How does a small protein grip a surface crowded with lysines and arginines, with only scattered hydrophobic footholds between them? Charged groups are comfortable in water, so a binder must repay each one it buries. That is the problem posed by this site on a tyrosine-type recombinase/integrase from Actinomycetes.

Here is the target: MTSSASNIVIWPRTRLAAIEQHISERFRLAVIIGAGCGLRQGEILGLGTEDIDRDSMVVHVRRQIRMVERRIVFALPKGGKTRVVPLSGAVLDHITAHLDDFPPSSITLPWDNPDGGPVSVDLLMTGDEGRLYSGDLFNKVIWQGTFRSASLVYRKRADGMHALRHFFASTLLSQGVSVKELAAYLGHSDPGFTLRTYTHLVPSSYERARSAIDGVLAVG

And here is our starting minibinder, 67 residues long: MNLEKMSYDELVALAKKVGIKPDDDDDDIEAENYTEETRKKLSQRTADYWSYDELLMMLIEYYEQNQ

A model of the two together, with the target as the first chain:
């Protein structure tokens, strides 16, 4: 029997803002997508223009970037499943502004393994001249570098990019989004994982329960 | 030192010498699944995890930061 000891650290808004301010401009959108859509690091780095659905106001999470046998590849998200995440107007505004400054790069990578067939994606976030970053390289060069630029101590296992997903989860739960909905957005096939991870953030209010019942049963 | 003319094996050896290795953490592992065995497996990774171009960039950054 294994249970997770919760060590989830929720960043205050001020820490998120500091990271956003000090990260390289080409990757500022990564902070916004992580905090606003809850994508995993590889999914953020593999996000293309075709994944942004303005008509339905969603983001299609179709792939991630992974390192496999010393090659960067595109692959399905962890767990092998795509998903759809709501796209807020504020996040879309950030995407739009990003594209004005940093047009997408057409990147072709093997699918799933180094010998896989080529797949081309117009990626939103690359370095200069289409430079690709694996998740580990991004962490060492861009992400941890941002903490140095902001004069913040990087806390191992607390300040990785997954902190953005925690911020997303905390925000949604605080606003009444159900654990089941959140699990779907995070790509968790089992809402139990989501509940165990974020149990301490799930709202509980006797007053809300009372008001709901009163709204149905009030004499009147 | 001309890093751009080094072979992959030379870059790996140099990275190991200066202590450049993948982090023993993985952003994609949910906290519940970050077991002691997973942590140990991650901690055993070495510089030969990366591609040539990534090793080159890591080493260039390393020497620039230590000027």
């Amino acid at each position: 029997m294994t249970s997770s000891a919760s060590n989830i650290v929720i960043w205050p808004r001020t820490r998120l803002a500091a990271i956003e301010q000090h990260i390289s401009e080409r990757f500022r959108l990564a902070v916004i997508i992580g905090a606003g859509c809850g994508l995993r690091q590889g999914e953020i780095l593999g996000l293309g223009t075709e994944d942004i659905d303005r008509d339905s106001m969603v983001v299609h999470v179709r792939r991630q970037i992974r390192m496999v046998e010393r090659r960067i590849v595109f692959a399905l998200p962890k767990g092998g499943k795509t998903r759809v995440v709501p796209l807020s107007g504020a996040v879309l505004d950030h995407i739009t502004a990003h594209l004005d400054d940093f047009p997408p790069s057409s990147i072709t990578l093997p699918w799933d393994n180094p010998d896989g067939g080529p797949v081309s994606v117009d990626l939103l976030m690359t370095g200069d001249e289409g430079r690709l970053y694996s998740g580990d390289l991004f962490n060492k060069v861009i992400w941890q570098g941002t903490f140095r630029s902001a004069s913040l101590v990087y806390r191992k296992r607390a300040d990785g990019m997954h902190a953005l997903r925690h911020f997303f989860a905390s925000t949604l739960l605080s606003q009444g989004v159900s654990v089941k909905e959140l699990a779907a957005y995070l790509g968790h096939s089992d809402p139990g994982f989501t509940l165990r991870t974020y149990t301490h953030l799930v709202p509980s209010s006797y007053e809300r329960a009372r008001s709901a019942i009163d709204g149905v049963l009030a004499v009147g | 030192m001309n890093l751009e003319k080094m072979s992959y094996d030379e870059l790996v050896a140099l990275a190991k010498k200066v202590g450049i290795k993948p982090d023993d953490d993985d952003d994609d592992i949910e906290a519940e699944n970050y077991t002691e065995e997973t942590r140990k497996k991650l901690s055993q990774r070495t510089a030969d995890y990366w591609s040539y171009d990534e090793l080159l960039m890591m080493l260039i950054e390393y020497y620039e930061q230590n000027q």

Every structure and every shift in binding here comes from computation, not measurement. Each round makes substitutions in the best binder so far, the running best, and only improvements are carried forward.

We begin with Pro22→Glu, at a loop proline with no lasting hold on the target. The model suggests that this leaves affinity lower than before. The variant cannot be placed reliably, perhaps because the loop needs proline's rigidity.

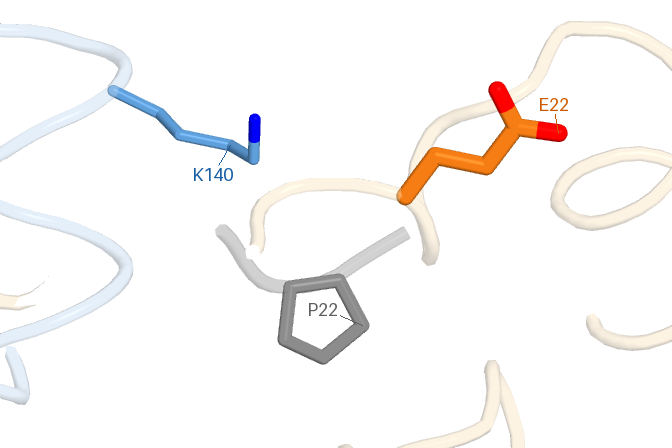
Pro22→Glu laid onto the earlier pose near target Lys140, with the old side chain gray, the new one orange and the target's residues blue. Here and below, any dashes link polar atoms that lie close in one sampled model; the discussion ignores those that don't recur across predictions.

Round two, Lys21→Ile, changes the neighbouring loop residue, which grazes the target's Lys140. In silico, affinity declines relative to the running best. No dependable binding geometry emerges, and so faint a contact hardly explains the loss.

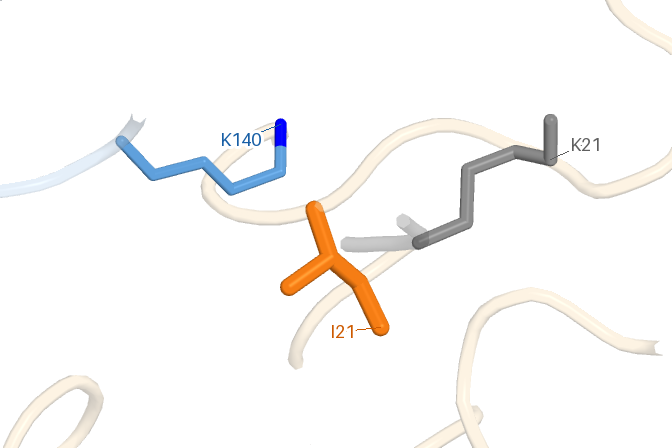
Lys21→Ile laid onto the earlier pose, beside target Lys140.

Round three takes us to helix 3 for Arg39→Asp, where the arginine has no regular partner. Predicted affinity shows no departure from the running best. The aspartate forms a salt bridge with the target's Arg157, which may only just repay the cost of displacing water.

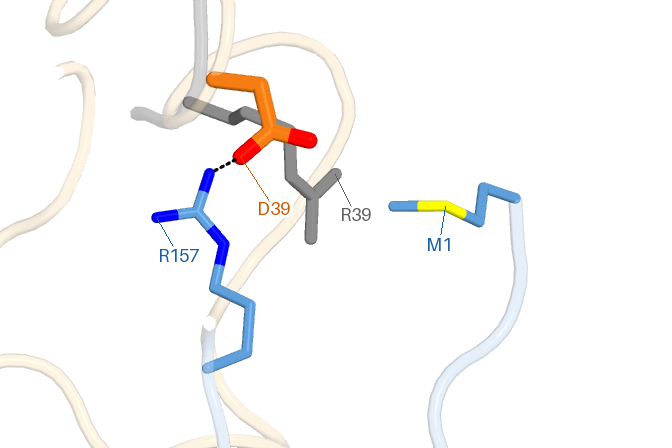
Arg39→Asp with target Met1 and Arg157.

Round four, Lys21→Trp, returns to the lysine that brushes the target's Lys140. Set against the running best, computed affinity comes out behind. Placement is again uncertain, and with two hydrophobic replacements faring poorly, we might infer that this loop prefers lysine's charge or flexibility.

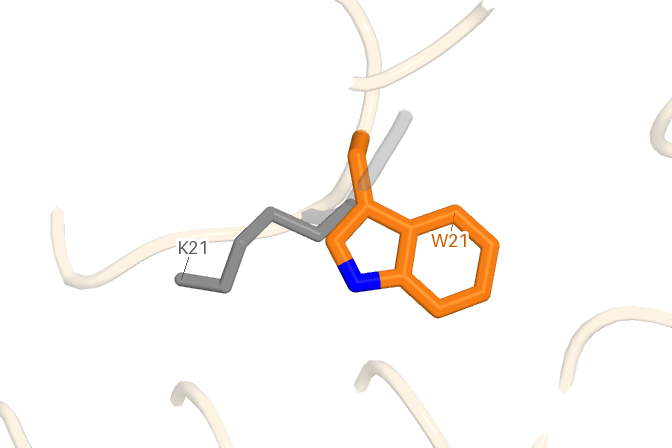
Lys21→Trp, with no target residue near enough to draw.

Round five combines Glu32→Phe, Arg45→Tyr, Glu54→Ile and Met58→Tyr. Glu32, in helix 2, meets the target's Phe193 and Arg196, while loop residue Arg45 pairs with its Asp136. In helix 4, Glu54 hydrogen-bonds to the target's Ser134, and Met58 rests on its Leu137 and Lys140. After these substitutions, the binder is predicted to bind more loosely. It finds no convincing pose. Trading three charges for bulky neutral groups may be responsible, but we cannot single one out.

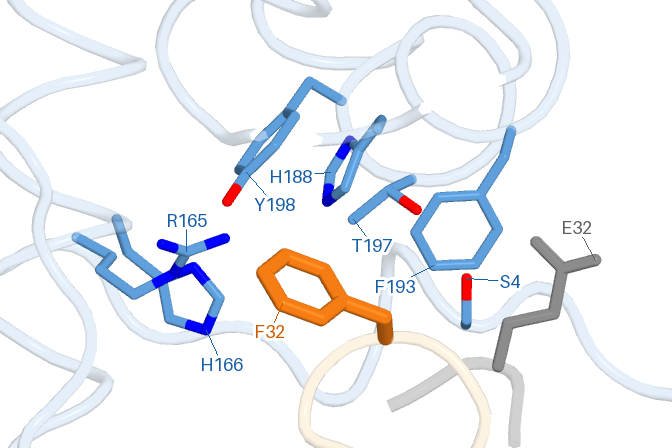
Glu32→Phe among target residues including Arg165, His188 and Phe193.

Round six tries Met58→Ile, at the methionine lying against the target's Leu137 and Lys140. The modelled complex is about as stable as before. Isoleucine keeps only the Leu137 contact, which suggests that the other is dispensable.

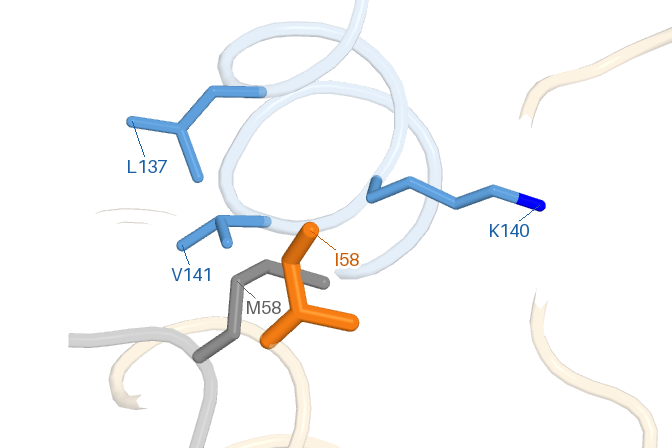
Met58→Ile with target Leu137, Lys140 and Val141.

In round seven, Arg45→Ala replaces the arginine paired with the target's Asp136. The model suggests that affinity stays about where it was. Alanine makes no persistent contact, but the binder's Trp50 now hydrogen-bonds to Asp136, possibly compensating.

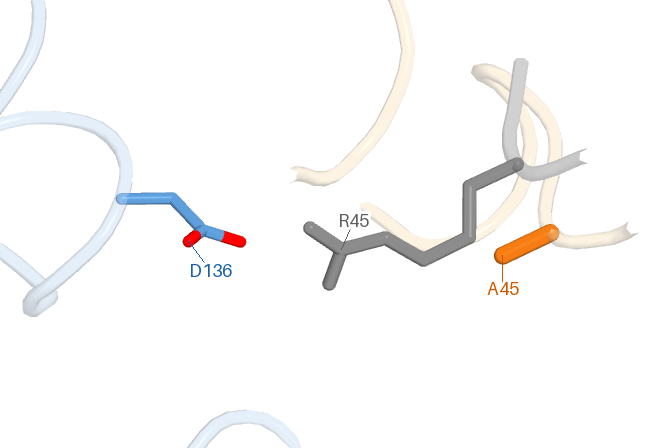
Arg45→Ala with target Asp136.

Round eight, Asp48→Glu, lengthens a loop residue just within reach of the target's Arg70. In silico, affinity is on par with the running best. The new hydrogen bond to Arg70 uses the binder's backbone, so the longer side chain seems to add little.

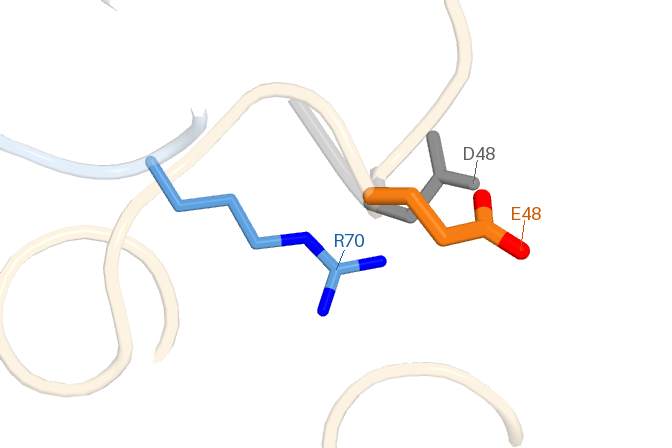
Asp48→Glu with target Arg70.

Round nine, Arg45→Gly, removes the whole side chain that bridges to the target's Asp136. The affinity prediction is essentially unchanged. Glycine has no stable partner, but the pose shifts: the binder's Asp23 gains hydrogen bonds to the target's Asp136 and Asn139 while nearby contacts lapse, plausibly an even trade.

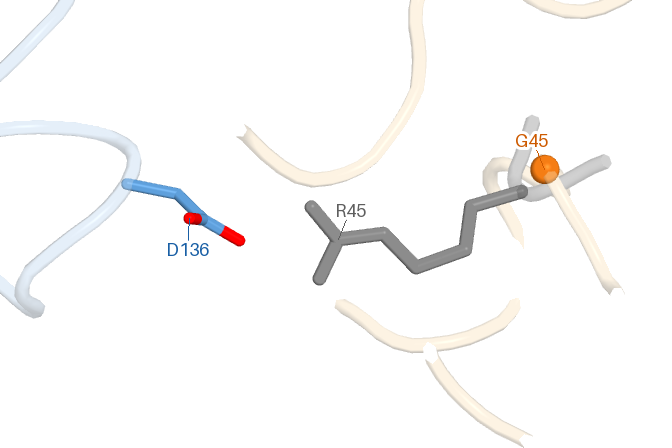
Arg45→Gly with target Asp136.

Round ten brings together Lys21→Glu, Asp23→Gln, Glu32→Thr and Glu54→Ala. Lys21 skims the target's Lys140, and Asp23 forms a salt bridge with it and a hydrogen bond to target Gln144. Glu32 engages the target's Phe193 and Arg196, and Glu54 its Ser134 and Leu137. Against the running best, predicted affinity comes out behind. The pose is unresolved, and although losing salt bridges could hurt, the four effects cannot be separated.

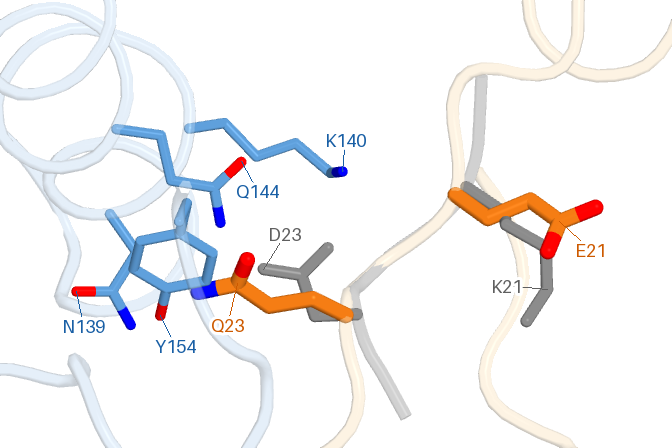
Asp23→Gln and Lys21→Glu laid onto the earlier pose, near target Asn139, Lys140, Gln144 and Tyr154.

Round eleven, Arg45→Lys, exchanges the partner of the target's Asp136 for another positive residue. Afterward, the binder is expected to bind more loosely. No trustworthy pose appears. Since alanine and glycine are tolerated here, a lost salt bridge cannot explain this.

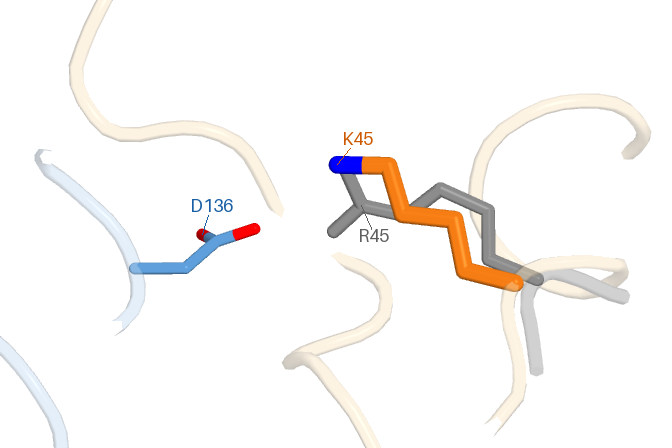
Arg45→Lys with target Asp136.

Round twelve makes Ala31→Arg in helix 2, where alanine lightly touches the target's Ser4. The computed outcome is a more stable complex, and this becomes the running best. Oddly, the arginine sits near a like charge, the target's Arg157. But the pose shifts, bringing the binder's Ile29 and Asn33 onto the target's Phe193, and Ile29 onto its Thr197, so the benefit may be indirect.

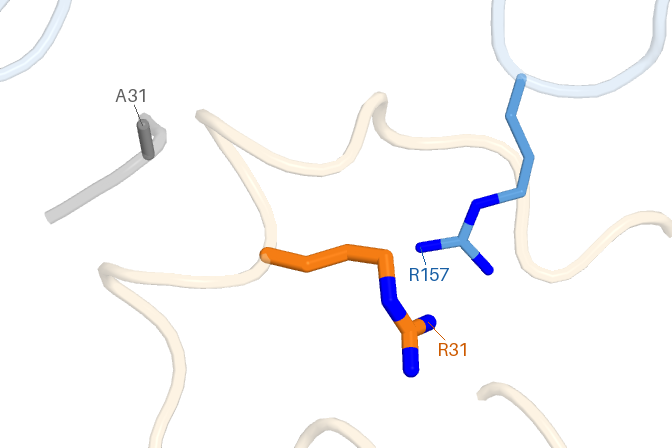
Ala31→Arg near target Arg157, with the old binder laid onto the new pose.

Round thirteen tests Ser51→Glu, at a loop serine leaning on the target's Met67. The model suggests that affinity ends up lower. Glutamate gains a salt bridge to the target's Arg71 and a hydrogen bond to its Ile72 backbone. Elsewhere, though, binder Asp27 loses its packing against target His162, and binder Tyr34 its hydrogen bond to target Lys78, which may outweigh those gains.

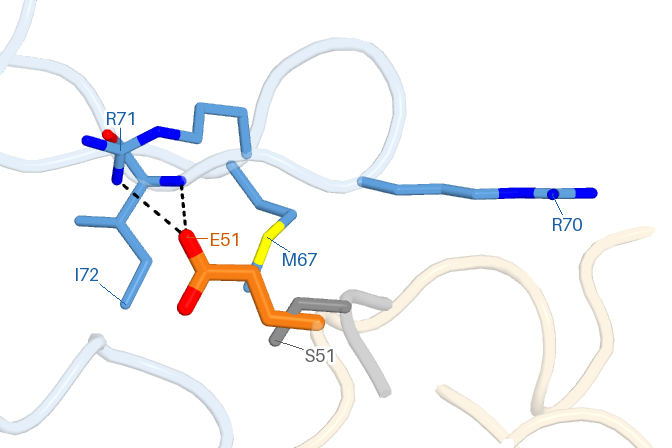
Ser51→Glu with target Met67, Arg70, Arg71 and Ile72.

Round fourteen, Pro22→Val, revisits the proline, which now grazes the target's Asp136. In silico, affinity falls far below the running best. The binder has no reliable placement. With both charged and hydrophobic replacements losing ground, proline's backbone constraint is probably what matters.

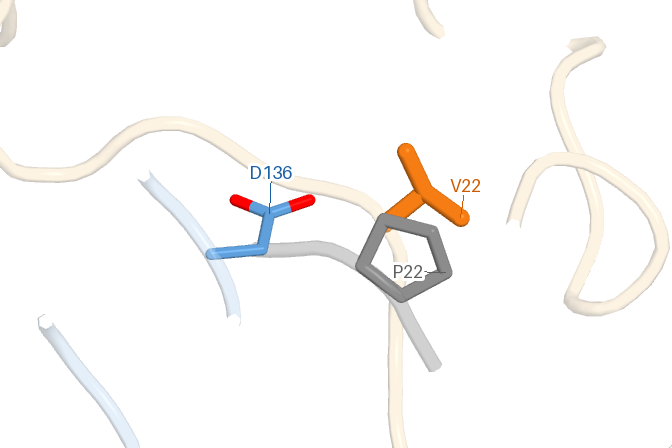
Pro22→Val with target Asp136.

Round fifteen is Glu61→Tyr in helix 4, where glutamate lies against the target's Val141 and pairs with its Arg148. Predicted affinity registers an improvement, so Tyr61 joins Arg31 in the running best. Tyrosine covers the target's Lys140 and Val141 and hydrogen-bonds to Arg148, its ring and hydroxyl plausibly suiting a greasy patch with a polar edge. Elsewhere, binder Asp24 and Asp48 gain salt bridges to target Lys156 and Arg70, while the recent Ile29 and Asn33 packing disappears.

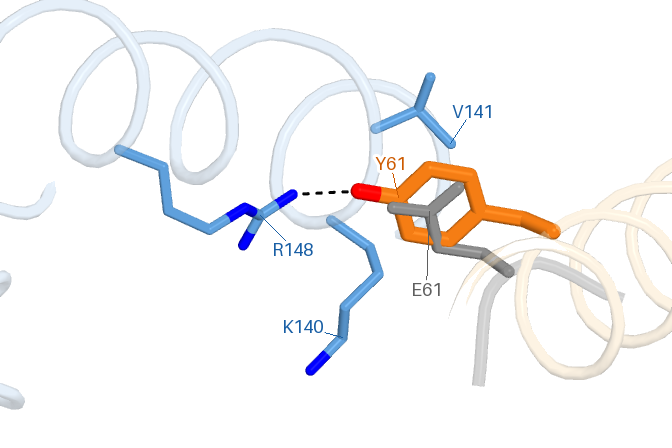
Glu61→Tyr with target Lys140, Val141 and Arg148.

Round sixteen tries Glu54→Ala alone, trimming a residue that touches the target's Met67 and Leu137 and hydrogen-bonds to its Ser134. Set against the running best, modelled affinity comes out even. Alanine scarcely reaches Met67 and Leu137, so either glutamate contributes little, or a new salt bridge from binder Asp28 to target Lys78 compensates.

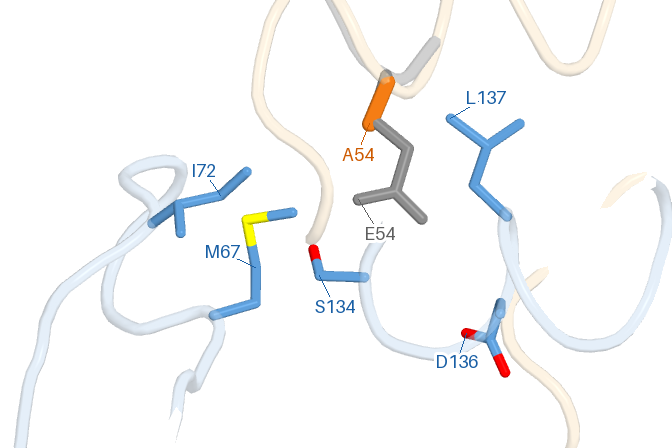
Glu54→Ala with target residues including Met67, Ser134 and Leu137.

Round seventeen combines Asp28→Pro, Glu30→Asp, Ser51→Glu and Glu54→Asp. In helix 2, Asp28 contacts the target's Lys78, and Glu30 pairs with its Arg40 and Arg165. Ser51 and Glu54 both touch the target's Met67, with Glu54 also reaching its Ser134 and Leu137. After these substitutions, the binder is predicted to bind tighter, and all four are kept.

The pose shifts, and Pro28 makes only glancing contacts. Asp30 bridges the target's Arg40 and Lys78, Glu51 engages its Arg71 and Ile72, and Asp54 retains the Ser134 hydrogen bond. Ser51→Glu alone is unfavorable in round thirteen, so its surroundings may now accommodate it better, but no single substitution can claim the gain.

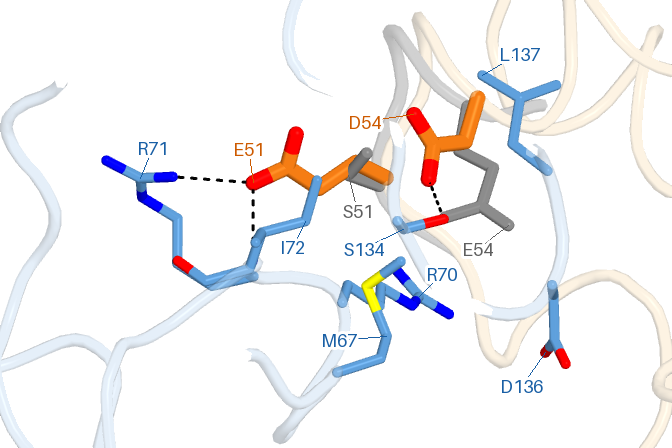
Glu54→Asp and Ser51→Glu with target residues including Met67, Arg71, Ile72, Ser134 and Leu137.

That gives us the overall best, predicted to bind far better than the start and with a confidently modelled interface. It carries Asp28→Pro, Glu30→Asp, Ala31→Arg, Ser51→Glu, Glu54→Asp and Glu61→Tyr.

Here is its sequence: MNLEKMSYDELVALAKKVGIKPDDDDDPIDRENYTEETRKKLSQRTADYWEYDDLLMMLIYYYEQNQ

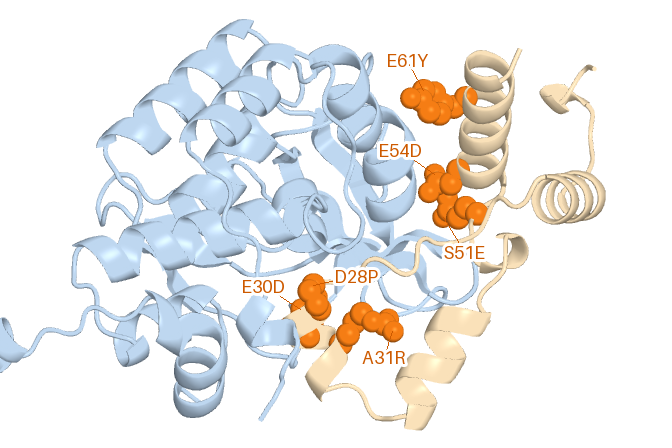
The whole final complex, with the target pale blue, the binder pale orange and side chains that differ from the start as orange spheres.

So what does this target want? The predictions favor acidic side chains facing its positive ones: binder Asp23 at target Lys140, Asp24 and Asp25 at its Arg157, Asp30 at its Arg40 and Lys78, and Glu51 at its Arg71, though that glutamate is favored only alongside other substitutions.

For the hydrophobic footholds, they favor nonpolar and aromatic groups. The binder's Ile29 lies on the target's Phe193, Tyr49 and Trp50 on its Met67, and Met57 and Met58 on its Leu137. The best-isolated case is tyrosine at binder position 61, covering the target's Val141 while hydrogen-bonding to its Arg148. Arginine at position 31 is also favored, perhaps through the pose it encourages.

The predictions tolerate alanine at binder positions 45 and 54 and isoleucine at 58. They argue against replacing Pro22, putting hydrophobic residues at 21 or lysine at 45, and stripping several charged contacts at once. And they warn us against trusting a new salt bridge before checking what the rest of the interface gives up.